Side-chain replacements in a nanobody designed against a DUF2802 protein

The target was a DUF2802 domain-containing protein from Mycobacteriaceae.

Target sequence: MDRKTRTDNADAERELANMADGVILTRALAGVAEVQVWKLETLSAAGDDIDDHERVEASAELTMSLCTYSKQVKQMVDSGQSLADIAHLTGLEVDELRLAVSYAP

Starting nanobody sequence: QLQLVESGGGLVQPGGSLRLSCEASGFTISIKRMYWYRQAPGKQRELVAFISSNGFTPYADSVKGRFTISRDNAKNTVYLQMNSLRPEDTAIYYCVTDDDGVVGGPKYWGKGTPVTVSS

Here is the predicted structure of the unmutated complex.
């Protein structure tokens, strides 16, 4: 095994790890956005006023974070990873990952 | 046009279980946030749980550990499994979805299914 083949394999492994980390991070950020959704929907159900700016900001953040997460998952699929491989690397469920891919632009 | 039809409510003794179902038509539930709300007589409506398109499932503190929201995309149906029921869970339970995902915005509501927890 020559040095070039060893270096190419290490580069590929590092790139895959970076993509998996991106999925984990963006999924965590989407979770934060969903917590904000819970807070605002609870206030709305109680009849409390919610500032229009806060509603629009939460809605935009949720949309953007879900889209970003879904794009990160799709990148791994497009790179040749199966949903099972991605689940193994990220600790996420295959069913969730399948939905994320269907959501991606 | 959107329709949400709840079923599975009824009379149950404390400590019992019920499974509510919400069958959706006119849209695909897998791409929407789906909610369960409840309203007891004389009280404000309360958000109980929701399931997001990415599988996130938050719960009200009062039901955490006892209720489980889930969905079956093939049947276009959302469920609420309610275990260890208490008299304070007595309410009309509503299946709900939002229009375009606008937080705190207009919602589509089912007709509701009544749940009574009483000895």
């Amino acid at each position: 095994m020559d040095r070039k083949t060893r270096t190419d394999n290490a580069d590929a492994e590092r790139e895959l790890a970076n993509m998996a980390d991106g999925v984990i991070l963006t999924r965590a950020l989407a979770g934060v956005a969903e917590v904000q959704v819970w807070k605002l929907e609870t206030l709305s159900a109680a009849g409390d006023d919610i500032d229009d700016h806060e509603r629009v900001e939460a809605s935009a953040e949720l949309t953007m974070s879900l889209c970003t997460y879904s794009k990160q998952v799709k990148q791994m699929v497009d790179s040749g990873q199966s949903l099972a491989d991605i689940a193994h690397l990220t600790g996420l469920e295959v069913d969730e990952l399948r939905l994320a891919v269907s959501y991606a632009p | 046009q959107l329709q949400l039809v709840e079923s599975g409510g009824g009379l149950v003794q404390p400590g019992g279980s019920l499974r509510l179902s919400c069958e959706a038509s006119g849209f695909t539930i897998s791409i929407k946030r789906m909610y369960w709300y409840r309203q007891a007589p004389g009280k404000q409506r309360e958000l109980v749980a929701f399931i997001s398109s990415n599988g996130f499932t938050p719960y009200a503190d009062s039901v955490k550990g006892r209720f489980t929201i889930s969905r079956d995309n093939a049947k276009n149906t959302v469920y609420l499994q309610m275990n260890s029921l208490r008299p304070e869970d007595t309410a009309i339970y509503y299946c709900v979805t939002d229009d375009d995902g606008v937080v705190g915005g207009p919602k589509y509501w089912g007709k509701g299914t009544p749940v009574t927890v009483s000895s």

All structures and binding outcomes described here were computed, and none was measured.

The first variant carried Phe50Met in the binder's CDR2 (residues are numbered sequentially along each chain). Its predicted effect was to improve binding over the starting design. Phe50 had rested against target Val37 and Trp38, whereas methionine touched only Trp38, and binder Gln44 and Ala60 lost their packing against target Ala46 and Trp38, respectively. A flexible side chain may have fitted beside the tryptophan more easily than a rigid ring, but the contacts alone did not explain the gain. This variant became the baseline.

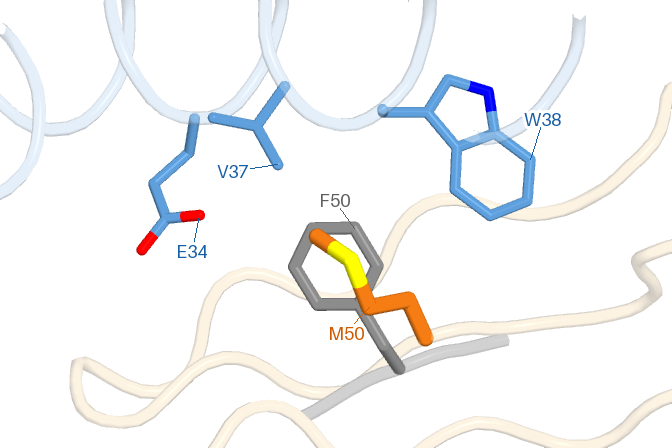
Phe50Met near target Glu34, Val37 and Trp38, with the old side chain in gray, the new one in orange and target residues in blue. Each close-up shows one of several predicted models, with close polar atoms joined by dashes; some don't hold up in repeat predictions, and the text doesn't count them.

Phe56Arg, also in CDR2, rendered the binder far less sticky toward the target in the prediction. The phenyl ring had lain against target Glu34 and Val35, and with arginine the binder could not be placed reliably. Although a positive charge might seem a natural partner for Glu34, the site probably depended more on nonpolar packing. Phe56 was retained.

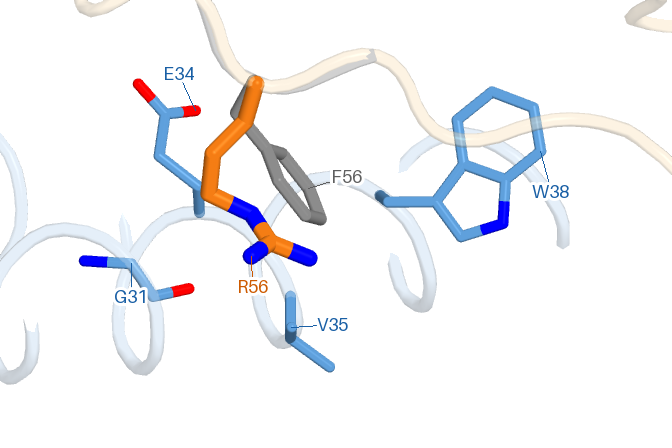
Phe56Arg laid onto the earlier design's pose, with target Gly31, Glu34, Val35 and Trp38.

In CDR1, Tyr35Ile sharply lowered predicted binding. Tyrosine had both packed against target Glu41 and formed a hydrogen bond to it, while the isoleucine variant gave no dependable model of the complex. Shorter, branched and lacking a hydroxyl group, isoleucine presumably could not fill the same space or reach the glutamate. The baseline was unchanged.

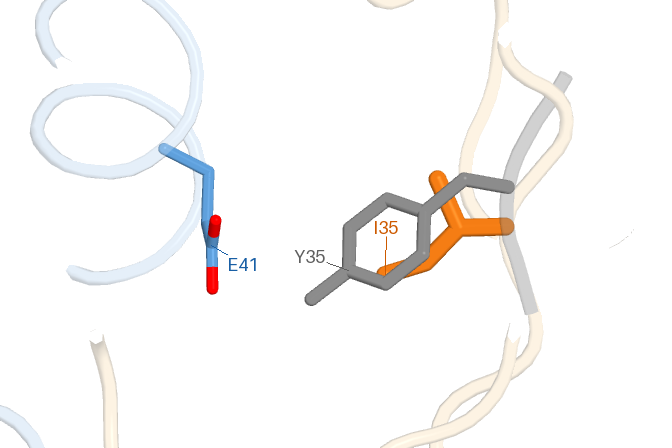
Tyr35Ile shown with target Glu41.

The next variant combined Tyr35Trp with Lys107Glu in CDR3 and was predicted to be strongly destabilizing for binding. Both original residues had engaged target Glu41, the tyrosine through a hydrogen bond and packing, the lysine through a salt bridge. No trustworthy bound arrangement emerged after the change. The larger indole may have crowded the site, and the new glutamate may have repelled Glu41, but the effects could not be separated. Neither replacement was kept.

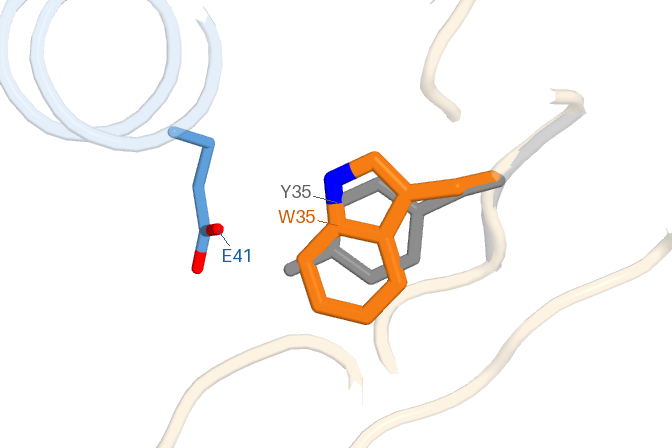
Tyr35Trp beside target Glu41, with the variant superimposed on the earlier design's pose.

What Arg33Tyr in CDR1 did to computed binding was to reduce it greatly. In the baseline, Arg33 leaned on target Val37. Tyrosine gave up that contact, hydrogen-bonded to target Glu34, and packed against Glu34 and Leu62. These reasonable-looking contacts did not account for the loss, although removing a positive charge near an acidic stretch of helix may have contributed. Arg33 stayed.

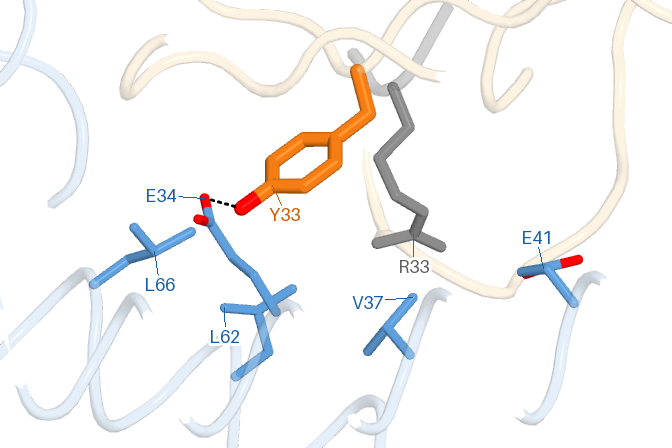
Arg33Tyr among target Glu34, Val37, Glu41, Leu62 and Leu66.

Asn54Ile in CDR2 made the modelled binder stickier toward the target. Asparagine had touched target Glu34, Leu66 and Tyr103, with a backbone hydrogen bond to Tyr103. Isoleucine lost that bond and the Leu66 contact, but stayed against Glu34 and Tyr103 and also reached target Ala30 and Tyr69. A hollow lined by a methyl group and aromatic rings probably suited a branched hydrocarbon better than an amide, which is costly to remove from water. Asn54Ile joined Phe50Met in the baseline.

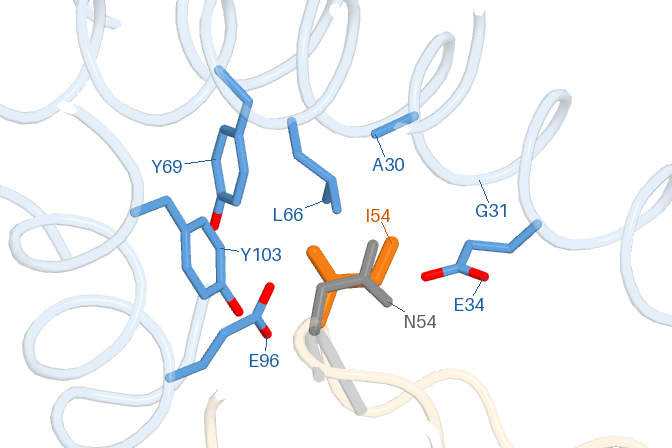
Asn54Ile with surrounding target residues, including Ala30, Glu34, Leu66, Tyr69 and Tyr103.

Together, Ile54Tyr and Phe56Ile lowered predicted binding by a wide margin. Tyr54 abandoned the isoleucine's contacts with target Ala30, Glu34 and Tyr103, lying against Leu66, Tyr69 and Glu96 and making a backbone hydrogen bond to Arg27. Ile56 kept target Glu34 but exchanged Val35 for Gly31. Binder Ser53 also lost its hold on target Tyr103, which binder Ile31 now touched. The loop seemed to have been reseated less favorably, though neither replacement could be blamed alone, and both were discarded.

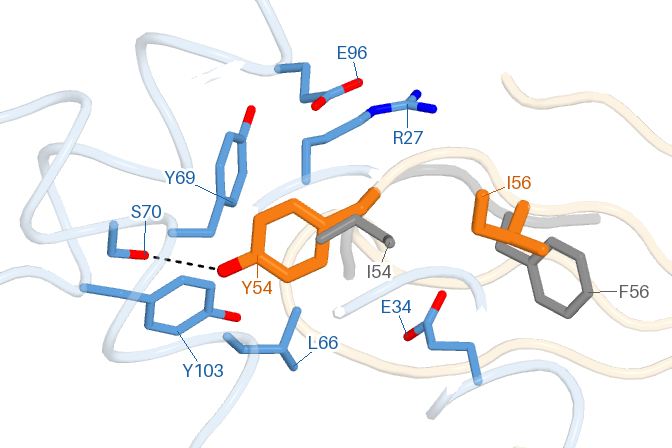
Ile54Tyr and Phe56Ile with target residues including Arg27, Glu34, Leu66, Tyr69, Glu96 and Tyr103.

For Ser53Lys in CDR2 paired with Gly104Leu in CDR3, the computed verdict was a more stable complex. Lys53 lost serine's backbone hydrogen bond to target Tyr103, but still packed against that residue and extended to Leu66. Gly104 had offered only a backbone hydrogen bond to target Glu41. Leucine preserved it and settled among target Leu40, Glu41, Ser44, Ile50 and Arg55. Filling this partly nonpolar pocket was a plausible source of the gain, although neither replacement was tested alone. The improvement came despite losses elsewhere, including the hydrogen bond from binder Tyr35 to Glu41, which suggested that this bond was not the tyrosine's whole contribution. Both replacements entered the baseline.

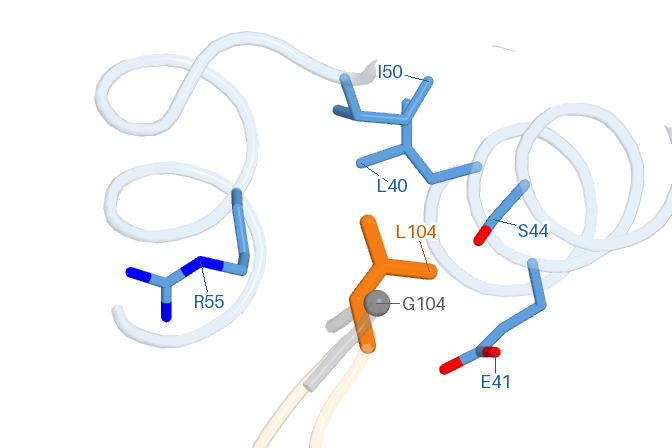
Gly104Leu among target Leu40, Glu41, Ser44, Ile50 and Arg55.

Relative to this baseline, the expected effect of Met50Tyr with Val103Leu in CDR3 was to reduce binding. Tyr50 kept methionine's contact with target Trp38, added Val37, and formed hydrogen bonds to Glu34 and the target backbone. Leu103 still touched target Val37, Ala58 and Ser59, but lacked valine's contact with Leu40 and its backbone hydrogen bond to Ser59. Around target Glu34, binder Arg33 gained a salt bridge, while Ser52 lost a hydrogen bond and Ile54 lost its packing. The new polar contacts apparently did not repay what the larger side chains disturbed, and the baseline stood.

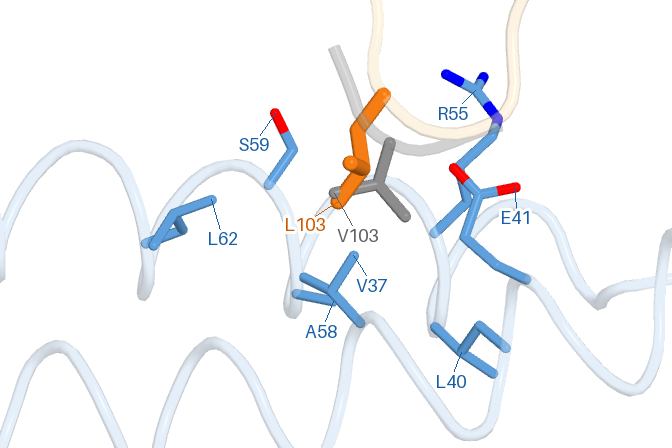
Val103Leu with target residues including Val37, Leu40, Ala58 and Ser59.

Pro58Leu in CDR2 and Val103Ile left the binder about as sticky as before in the prediction. Proline had touched only target Trp38, and leucine added Glu34 and Val35. Ile103 kept packing against target Val37 and Ser59 and gained Leu62, but lost Leu40, Ala58 and the backbone hydrogen bond to Ser59. Gains at one position may have offset losses at the other, or both replacements may have mattered little. Neither was carried forward.

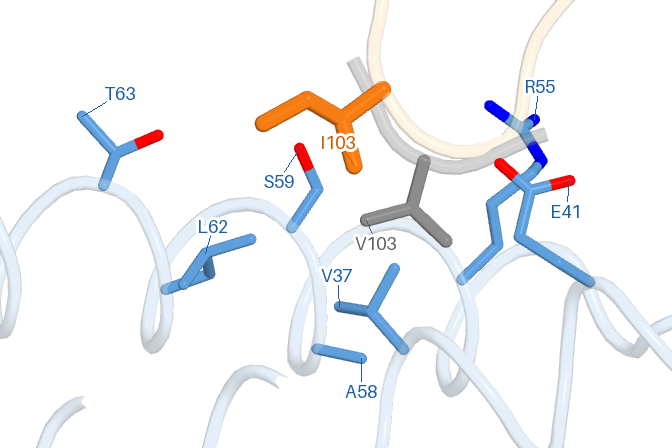
Val103Ile with target residues including Val37, Ala58, Ser59 and Leu62.

On its own, Ile54Tyr lowered modelled binding. Of the isoleucine's target partners, Ala30, Glu34, Tyr69 and Tyr103, only Tyr69 remained, and the backbone hydrogen bond to target Arg27 appeared again. Farther away, binder Leu104 lost touch with target Leu40. The ring was probably too large for the hollow that isoleucine occupied, a reading consistent with the earlier variant containing Tyr54. Ile54 was retained.

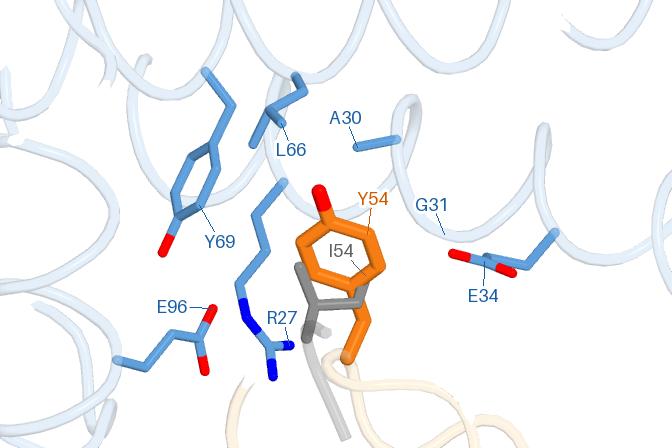
Ile54Tyr with target residues including Arg27, Ala30, Glu34 and Tyr69.

A variant joining Ser30Trp in CDR1 to Phe56Met was predicted to be neutral for binding. Ser30 had only grazed target Leu99, whereas tryptophan packed against it. Met56 kept the phenylalanine's contact with target Val35 and traded Glu34 for Gly31, while binder Lys53 gained a backbone hydrogen bond to Glu34. Set beside the arginine result, this suggested that position 56 could accept another sizeable nonpolar group, although Trp30 might have masked a cost. The baseline remained as it was.

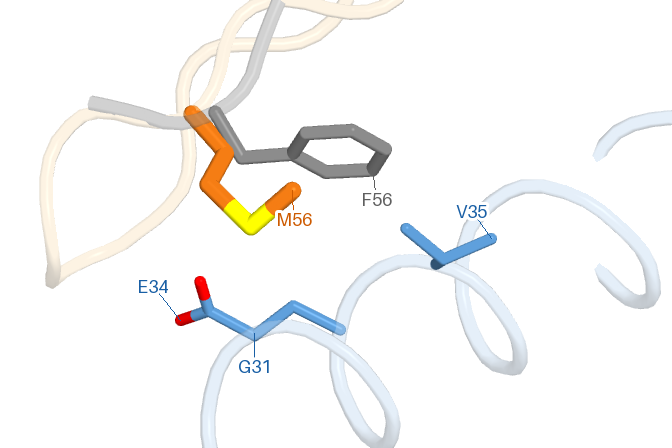
Phe56Met beside target Gly31, Glu34 and Val35.

The computed effect of Val103His was to weaken binding. Histidine maintained the packing and backbone hydrogen bond with target Ser59 and reached Leu62, but lost valine's contacts with Val37, Leu40 and Ala58. The adjacent binder residue, Leu104, also lost its backbone hydrogen bond to target Glu41. A polar ring seemed a poor match for this small nonpolar recess, where even leucine and isoleucine had not reproduced all of valine's contacts. Val103 stayed.

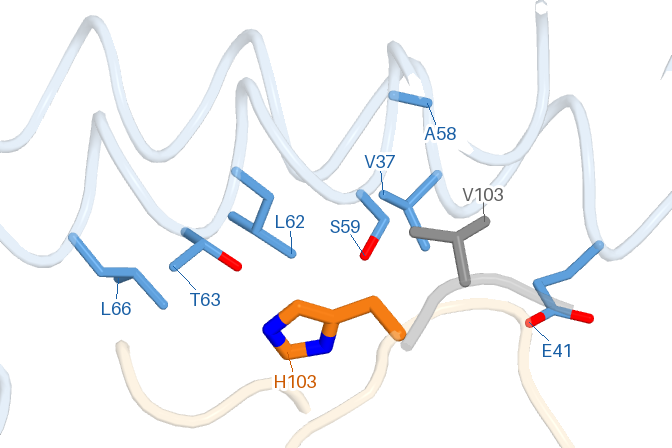
Val103His with target residues including Val37, Glu41, Ala58, Ser59 and Leu62.

Leu104Tyr was predicted to make the binder much less sticky toward the target. Tyrosine touched only target Arg55, giving up leucine's packing against Leu40, Glu41, Ser44 and Ile50 along with the backbone hydrogen bond to Glu41. Binder Val103 also came away from target Leu40 and Ala58. The pocket probably could not accommodate the long, rigid side chain, so the neighboring part of CDR3 was displaced with it. Leu104 was kept.

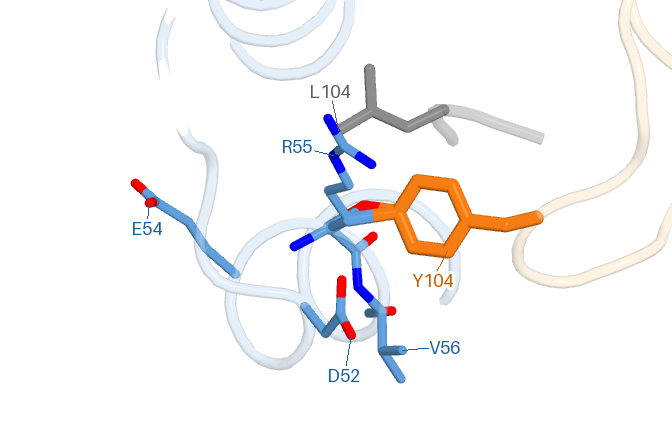
Leu104Tyr near target Asp52, Glu54, Arg55 and Val56, with the old binder laid onto the new pose.

Back in CDR2, Ile54Gly lowered predicted binding severely. Isoleucine had bridged target Ala30, Glu34, Tyr69 and Tyr103, and without its side chain no convincing placement of the binder was found. Glycine presumably emptied the hollow and loosened the loop. Taken with asparagine and tyrosine, it pointed to a preference for a nonpolar group of moderate size. The replacement was dropped.

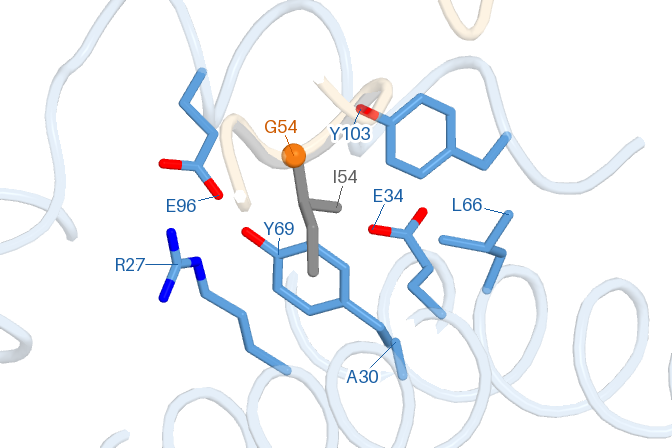
Ile54Gly overlaid on the earlier design's pose, with target residues including Ala30, Glu34, Tyr69 and Tyr103.

The combination of Ile31Asp in CDR1 and Gly101Asn in CDR3 was computed to be destabilizing for binding. Binder position 31 made no consistent target contact with either side chain. Gly101 had brushed target Ser59 and Thr63, and asparagine brushed only Ser59. The larger changes lay elsewhere: binder Val102 gained contacts with target Val37 and Arg55, while Val103 left target Leu40 and Ala58 and met Val56. The replaced residues' own contacts did not explain the result, which may have reflected a shift in CDR3. Neither replacement was adopted.

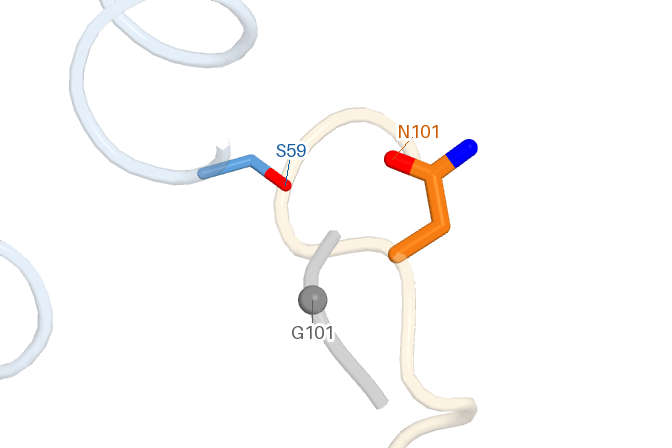
Gly101Asn near target Ser59, with the old binder superimposed on the new pose.

The best design overall carried Phe50Met, Ser53Lys, Asn54Ile and Gly104Leu. It was predicted to bind far better than the starting nanobody, and its interface was modelled with confidence.

Final sequence: QLQLVESGGGLVQPGGSLRLSCEASGFTISIKRMYWYRQAPGKQRELVAMISKIGFTPYADSVKGRFTISRDNAKNTVYLQMNSLRPEDTAIYYCVTDDDGVVLGPKYWGKGTPVTVSS

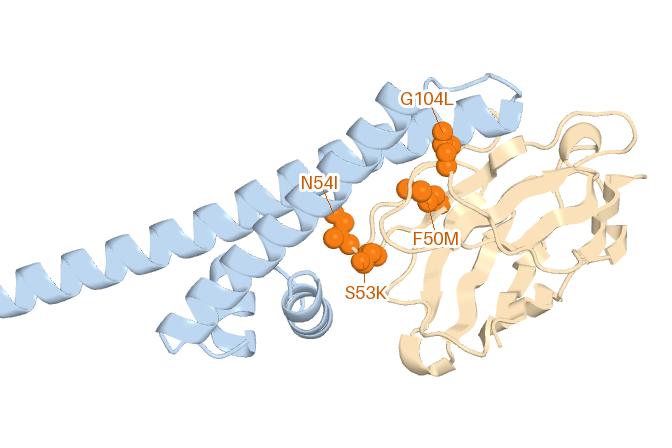
The whole final complex, with the target in pale blue, the binder in pale orange and the side chains that differ from the start as orange spheres.

The predictions favored a binder that covered the target helix from Glu34 to Glu41 and fitted aliphatic side chains into the recesses on either side. In CDR2, Ile54 suited the hollow by target Ala30, Tyr69 and Tyr103, with binder Lys53 alongside on target Leu66 and Tyr103. In CDR3, compact Val103 suited the space among target Val37, Leu40 and Ala58, and Leu104 filled the pocket by target Leu40, Ser44 and Ile50, each keeping a backbone hydrogen bond. Between these sites, the models preferred flexible Met50 against target Trp38 and a sizeable nonpolar residue such as Phe56 against target Val35. They also favored keeping binder Arg33 over target Val37 and Tyr35 against target Glu41. Binder Lys107 supplied a salt bridge to that glutamate, though its contribution was never isolated.

The predictions argued against tyrosine at binder positions 33, 54 and 104, glycine at 54, arginine at 56, histidine at 103 and isoleucine at 35. New hydrogen bonds were an unreliable guide, since they appeared in several variants predicted to bind more weakly. A side chain sized to its pocket, leaving the neighboring loop residues in place, was generally the better choice.